# Designing a nanobody against ATP synthase subunit delta

The target is ATP synthase subunit delta from a Marinimicrobia bacterium.

Target sequence: MQSNYKYAKTLFDLSKQTNSVNKIKNELKAVAYLYNKVSAFRLVLITKRINAENKSNIICNALNKFEPLIVEFVLILIKNNQTNNLLDIIMRFNNMCSADSNMNKISVTTASKLNDSQLDNIANIIYSKIGFKPEIDQFTDSELIGGIKLRIGNKIFDNSVSYQINQLKKTLHNM

Starting nanobody, numbered sequentially along the chain: DVQLQASGGGSVQAGGSLRLSCVASQNVTTFLSLGWYRQVPGSQRERVALILGDLISYAGSVEGRFTISRDNAKNSIYLQMNNLKPEDSAVYYCRALRRRIYWGQGTQVTVSS

A model of the two together, with the target as the first chain:
């Protein structure tokens, strides 16, 4: 049995794989609008009087301008009788997007303030490792003896940052 | 480009089984969806089974009888077809979606009564 979480997670993971999270989020907003405000659209998805093949044809035509991932996703909801869960699935997808954005925040602490060029270098190194541009908050701590202290979320970021710390130290000391 | 090589078709008696295979030229984990379609002459291709990430779906006419699967090590997807009926006779195509749709060459399945 597949839960609303599994549907949302699958869509989120596929959208991240294609770097299309924002576009998919925006298109799901449009799908949610159609479901809430266009009774014909909601009826096609919910009714038991239309078989899944005919529903699929109607939906393919109605959503023909949407990303193929969106169309494929709605079609699988139809086939698996999950269309009544559409809004909850979209809500869970949106929650995953919000949580992912918060993990893009990185705290950088150094002994002395970094200039804009040094911060750009750090952002680029982190981007090369995690695949998206971080939002950096800079802090100073005069008790640091050389080097750099990075904080990305909690325990997952601590493990993944060890190699990046070495690369960032090289970048900062190369000045 | 992606190349899909479908095989495993043939002739069987009603109630029999066949296993279709489709080998991709690229890693099957890179596709958004993988599936099997079938076509009877003069008709549009009909979706038989689909994998979308971890989600699987089937056409109602084949549910319980057909099983789609993926073998990442062999870059392959399969369609195990059990309890075949004459109405399952068709050309079967594998299909993959990445940035565009890719189709394999068809493999003929013929089920005699």
């Amino acid at each position: 049995m597949q839960s609303n979480y599994k549907y949302a997670k699958t869509l989120f993971d596929l959208s991240k794989q294609t770097n299309s999270v924002n576009k998919i989020k925006n298109e799901l907003k449009a799908v949610a609008y159609l479901y809430n405000k266009v009774s014909a659209f909601r009826l096609v998805l919910i009714t038991k009087r239309i078989n899944a093949e005919n529903k699929s044809n109607i939906i393919c035509n109605a959503l023909n301008k949407f990303e193929p991932l969106i169309v494929e996703f709605v079609l699988i909801l139809i086939k698996n009788n999950q269309t009544n869960n559409l809004l909850d699935i979209i809500m869970r997808f949106n929650n995953m997007c919000s949580a992912d954005s918060n993990m893009n925040k990185i705290s950088v602490t150094t002994a002395s303030k970094l200039n804009d060029s040094q911060l750009d270098n750090i952002a680029n190194i982190i981007y090369s490792k995690i695949g998206f541009k971080p939002e950096i908050d800079q802090f100073t701590d005069s008790e640091l003896i050389g080097g750099i202290k990075l904080r990305i979320g909690n325990k997952i970021f601590d493990n993944s940052v060890s190699y990046q710390i070495n690369q960032l130290k090289k970048t900062l000391h190369n000045m | 480009d992606v190349q899909l090589q479908a095989s495993g078709g043939g002739s069987v008696q009603a109630g029999g089984s066949l296993r279709l295979s489709c080998v991709a030229s690229q890693n099957v984990t890179t596709f958004l969806s993988l599936g099997w379609y079938r076509q009877v002459p003069g008709s549009q291709r009909e979706r038989v089974a689909l994998i979308l990430g971890d989600l699987i779906s089937y056409a109602g006419s084949v549910e319980g009888r057909f099983t789609i699967s993926r073998d990442n090590a062999k870059n392959s997807i399969y369609l195990q077809m059990n309890n075949l009926k004459p109405e399952d006779s068709a050309v079967y195509y594998c299909r993959a979606l990445r940035r565009r749709i890719y189709w394999g060459q068809g493999t003929q399945v013929t089920v005699s009564s």

Every verdict on binding is computed from a modelled interface, so neither structures nor outcomes are measured.

## 1. L97R

L97R, in CDR3, ranks higher than the starting design. The binder's leucine lies against target P68 and E72. Arginine keeps both contacts and adds a salt bridge to E72, a plausible source of the gain, since its long stem can pack while its tip pairs with the acid. Elsewhere, binder L32 moves from target L14 and T18 to P68 and L69, and binder R47 meets target K79. This variant becomes the best design so far.

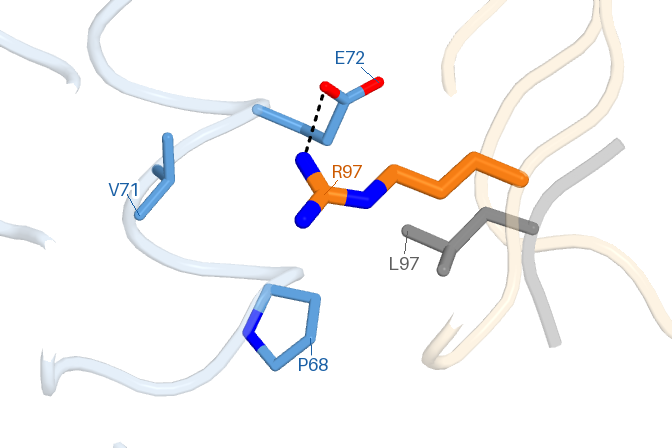
L97R beside target P68, V71 and E72, with the old side chain in gray, the new one in orange and target residues in blue. Here and below, any dashes link polar atoms that lie close in one sampled model; the discussion ignores those that don't recur across predictions.

## 2. D54M/I56V/S57G

The CDR2 changes D54M/I56V/S57G are predicted to strengthen binding. Binder D54 sits near target D13, where the two negative charges should repel. Methionine is neutral and rests against target K6. V56 retains the backbone hydrogen bond to target N80, while G57 gives up serine's packing against target I76 and only grazes I76, K79 and N80. In addition, binder S33 settles against target E72, and binder R47 forms a salt bridge with target E53.

Relief of repulsion is a reasonable explanation, but no single change can be credited. All three are carried forward.

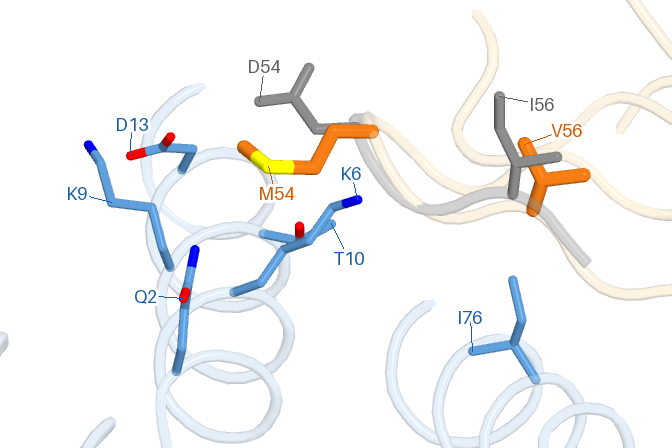
D54M/I56V with target Q2, K6, K9, T10, D13 and I76.

## 3. G53Q/G57R/Y58I

By the model, G53Q/G57R/Y58I is far less likely to bind than the best design so far. The original CDR2 residues make only light contact: G53 with target T10 and L14, G57 with I76, K79 and N80, and Y58 with K79 and N80. The variant cannot be placed reliably on the target. Long side chains may not fit where the glycines sit, although the loss of tyrosine could also matter. The changes are dropped.

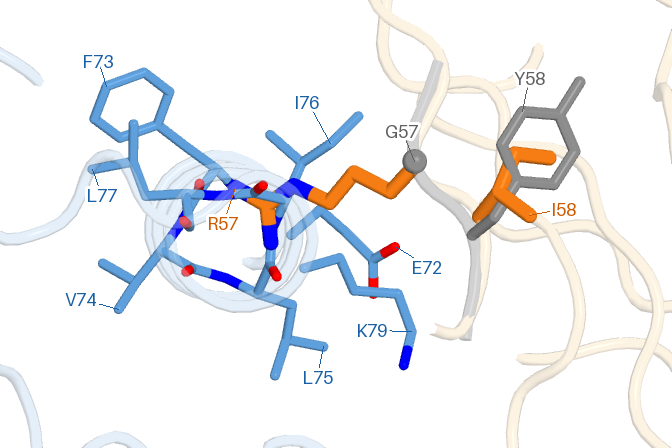
G57R/Y58I laid onto the earlier design's pose, with target residues including E72, I76 and K79.

## 4. G57D/R97Y/R99G

G57D/R97Y/R99G ranks far lower and is set aside. In the best design so far, CDR3 residues R97 and R99 form salt bridges with target E72 and E67, respectively, and both lean on P68. The variant removes both positive charges and adds an acid at the lightly engaged position 57. Its pose is uncertain, but a poorer charge match to this acidic patch is a likely contributor.

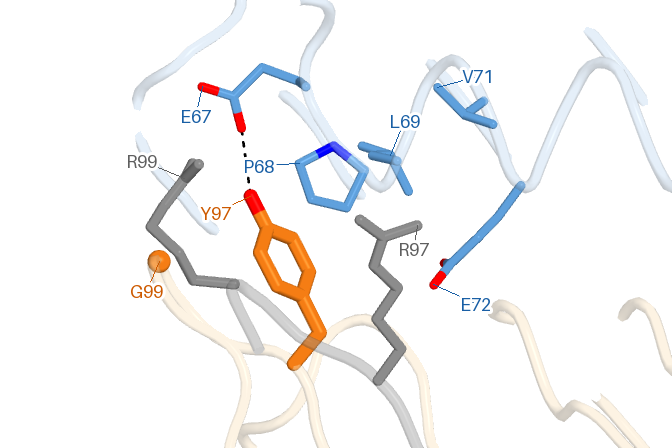
R97Y/R99G with target E67, P68, L69, V71 and E72.

## 5. L52I

L52I is predicted to weaken binding, so leucine stays. From CDR2, L52 reaches target L14, E72, F73 and I76, whereas isoleucine retains only E72 and I76. The two side chains are equal in size, but isoleucine branches nearer the backbone, which appears to fit this largely hydrophobic surface less well.

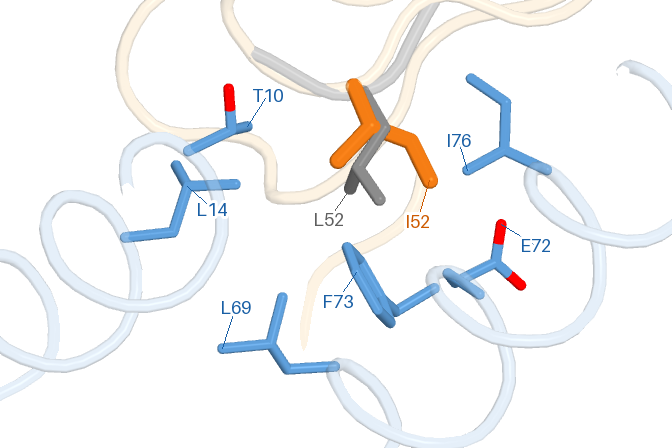
L52I among target T10, L14, L69, E72, F73 and I76.

## 6. L52R/G53K/V56S

With L52R/G53K/V56S, the nanobody ranks far lower, and the changes are discarded. No dependable pose emerges. Arginine replaces the leucine that lies against target L14, F73 and I76, and lysine adds bulk and charge near target T10 and L14. Burying either charge could be costly. Serine could in principle keep V56's backbone bond to target N80, but the three effects cannot be separated.

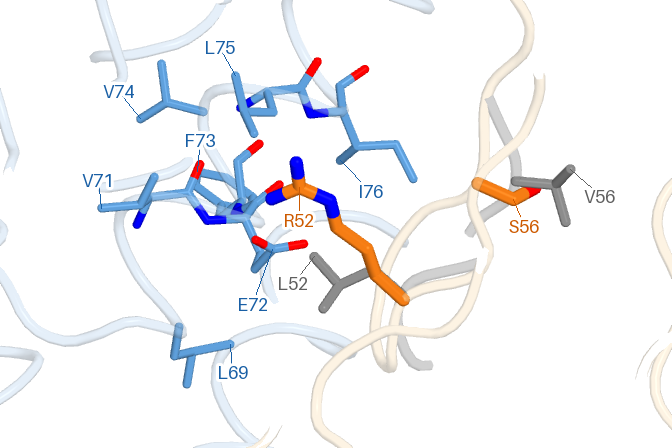
L52R/V56S superimposed on the earlier design's pose, with target residues including L69, E72, F73 and I76.

## 7. V28I

V28I leaves the ranking essentially unchanged. Neither side chain at this CDR1 position makes a lasting contact with the target, which probably explains why the extra carbon matters so little. The best design so far keeps V28.

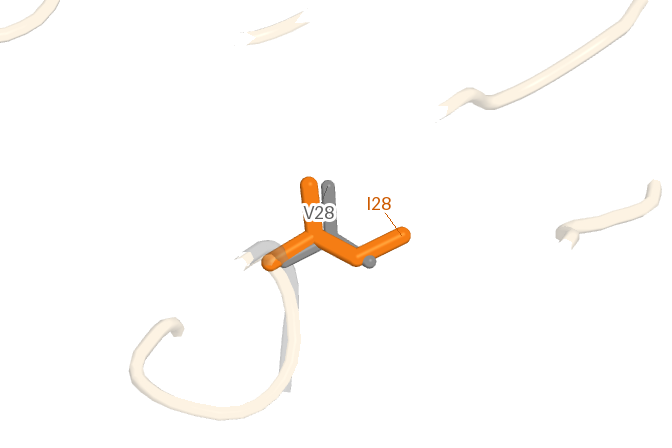
V28I, with no target residue near enough to be drawn.

## 8. R97D

The model finds R97D much less likely to bind, and arginine is retained. Binder R97 touches target P68 and pairs with E72. Aspartate is shorter and would bring a negative charge toward that glutamate. Attraction probably turns into repulsion, although the variant has no trustworthy pose in which to check this.

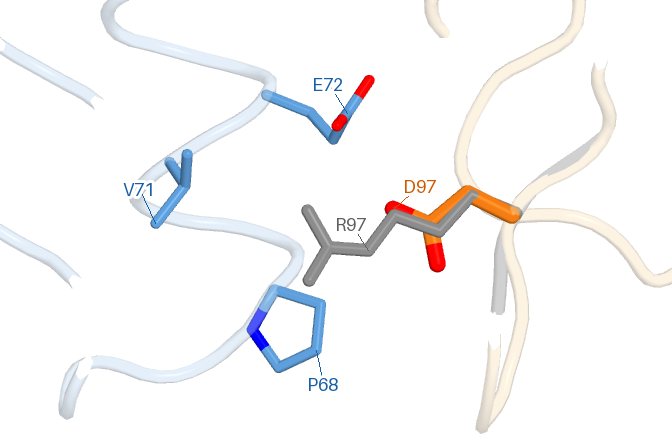
R97D laid onto the earlier design's pose beside target P68, V71 and E72.

## 9. L55K

L55K is predicted to weaken binding greatly and is not kept. In CDR2, L55 nestles among target K6, Y7, T10 and I76, linking two helical stretches. The model cannot position the lysine variant with confidence. A flexible, charged side chain probably fills this site poorly, and target K6 may repel it.

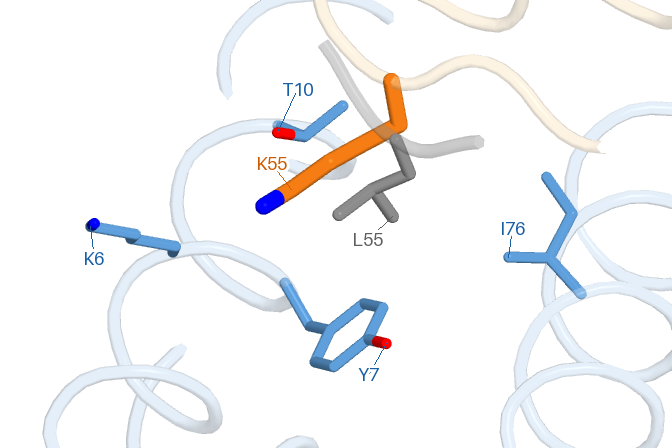
L55K with target K6, Y7, T10 and I76.

## 10. G53W

G53W ranks far below the best design so far. Glycine only brushes target T10 and L14, while tryptophan presses against both and reaches Q17. These added contacts do not explain the drop. The large ring may crowd the interface, or CDR2 may need a backbone shape that glycine adopts more easily. G53 stays.

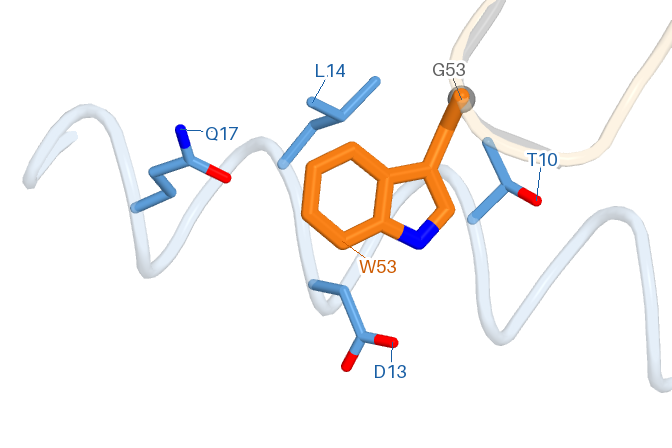
G53W against target T10, D13, L14 and Q17.

## 11. L32R/L50I/G53S

Predicted binding is much weaker with L32R/L50I/G53S, so none of the changes is adopted. Binder L32, in CDR1, normally contacts target P68 and L69, and binder L50, in CDR2, contacts I76. The variant puts a charge at the first hydrophobic contact, reshapes the second and replaces the glycine near target T10 and L14. Any of these could contribute, and its placement is too uncertain to show new contacts.

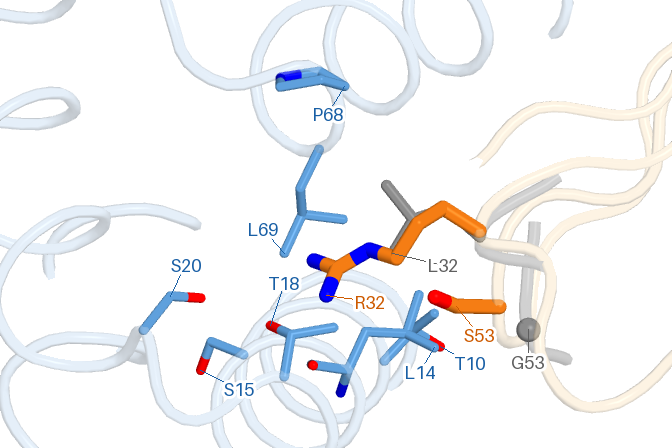
L32R/G53S overlaid on the earlier design's pose, with target residues including T10, L14, P68 and L69.

## 12. A59Y

A59Y ranks much lower and is dropped. Alanine, at the end of CDR2, scarcely reaches target K79. Tyrosine packs against it, but the nanobody shifts. Binder L55 gains target F73, while binder L32, S33 and R47 lose their packing with target P68, E72 and E53, respectively. The local gain seems to cost a better fit across the interface.

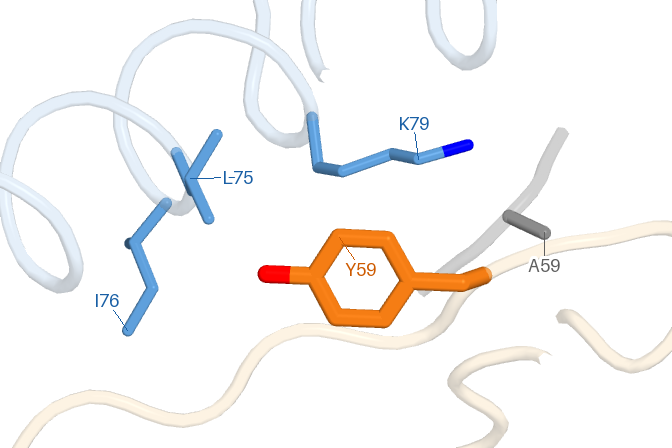
A59Y near target L75, I76 and K79.

## 13. L55N

L55N makes binding far less likely by the model, so leucine again stays. No reliable pose shows what becomes of the contacts with target K6, Y7, T10 and I76. Asparagine is polar but neutral, so charge alone cannot account for both this result and L55K. Loss of hydrophobic packing fits both.

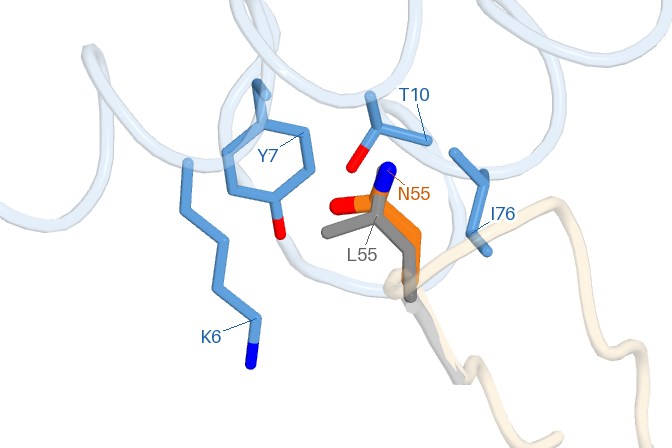
L55N placed on the earlier design's pose among target K6, Y7, T10 and I76.

## 14. A59K

A59K ranks about level with the best design so far, which keeps its alanine. Lysine likewise makes only glancing contact with target K79, and binder R47 loses its packing against target E53. A flexible chain can perhaps turn toward solvent where the rigid ring of tyrosine cannot.

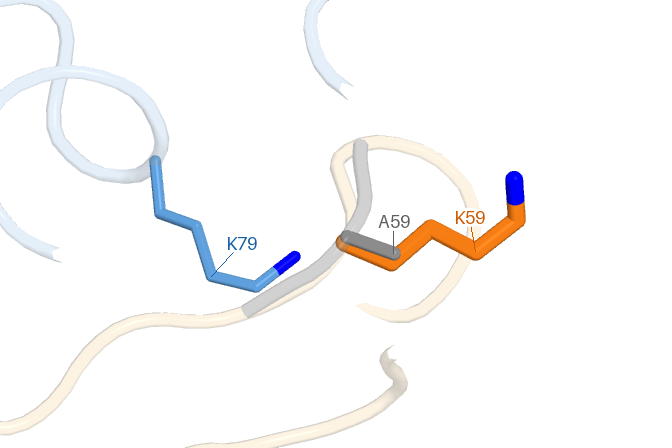
A59K beside target K79.

## 15. R95N

R95N, in CDR3, is predicted to strengthen binding. Binder R95 forms a salt bridge with target E72, whereas asparagine has no persistent target contact. However, framework residue R47 leaves target E53 and S56 and pairs with E72, which also keeps its bridge to binder R97. The glutamate thus exchanges one arginine partner for another, possibly with better geometry or less crowding. This variant becomes the best design so far.

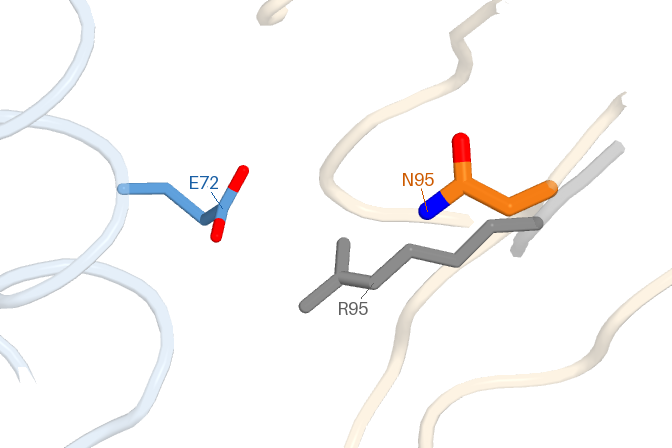
R95N with target E72.

## 16. R97D

R97D, now made alongside N95, ranks far lower and is rejected. It again removes the arginine that lies against target P68 and bridges to E72, and again no convincing pose results. An acid facing E72 appears to be disfavored with either residue at binder position 95.

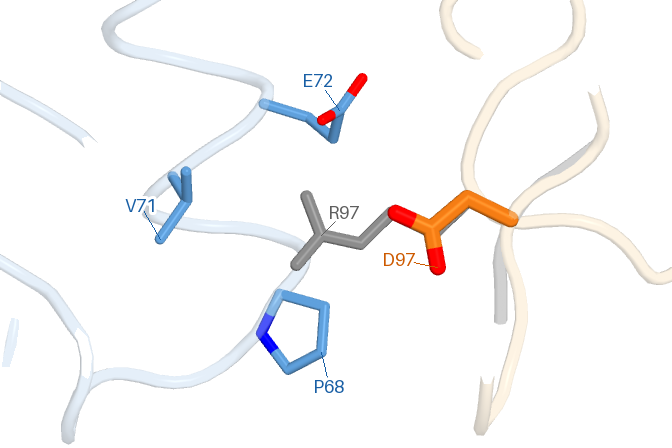
R97D set onto the earlier design's pose, next to target P68, V71 and E72.

## The final design and what the target wants

The best design overall comes from variant 15 and carries D54M/I56V/S57G/R95N/L97R. It ranks far higher than the start, and its interface is predicted with confidence.

Final sequence: DVQLQASGGGSVQAGGSLRLSCVASQNVTTFLSLGWYRQVPGSQRERVALILGMLVGYAGSVEGRFTISRDNAKNSIYLQMNNLKPEDSAVYYCNARRRRIYWGQGTQVTVSS

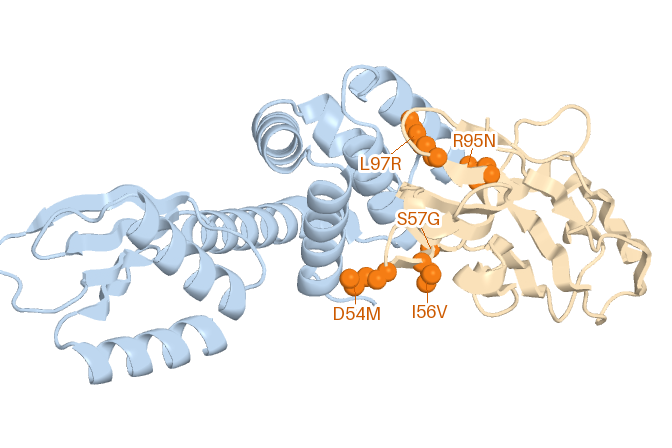
The whole final complex, with the target in pale blue, the binder in pale orange and side chains that differ from the start as orange spheres.

The predictions favor a hydrophobic CDR2 laid across the target's helices. Binder L50, L52 and L55 converge on target I76, with L52 also reaching L14 and L55 reaching Y7 and T10. Leucine is preferred to isoleucine at 52, and strongly preferred to lysine or asparagine at 55. Alongside them, the neutral M54 covers target K6, K9 and T10, and CDR1 residue L32 covers target L14, P68 and L69.

They also favor well-placed positive charge around target E72, supplied by binder R97 and R47 and supported by a hydrogen bond from S33. At binder position 95, asparagine ranks above arginine. Backbone hydrogen bonds link binder T29 to target Q17, R47 to target K79, and V56 to target Q2 and N80.

The predictions argue against an acid at binder position 97, tryptophan at 53 and tyrosine at 59. Combined changes suggest, less firmly, keeping glycine at 53 and 57, avoiding charge at 32 and 52, and keeping acids away from target D13.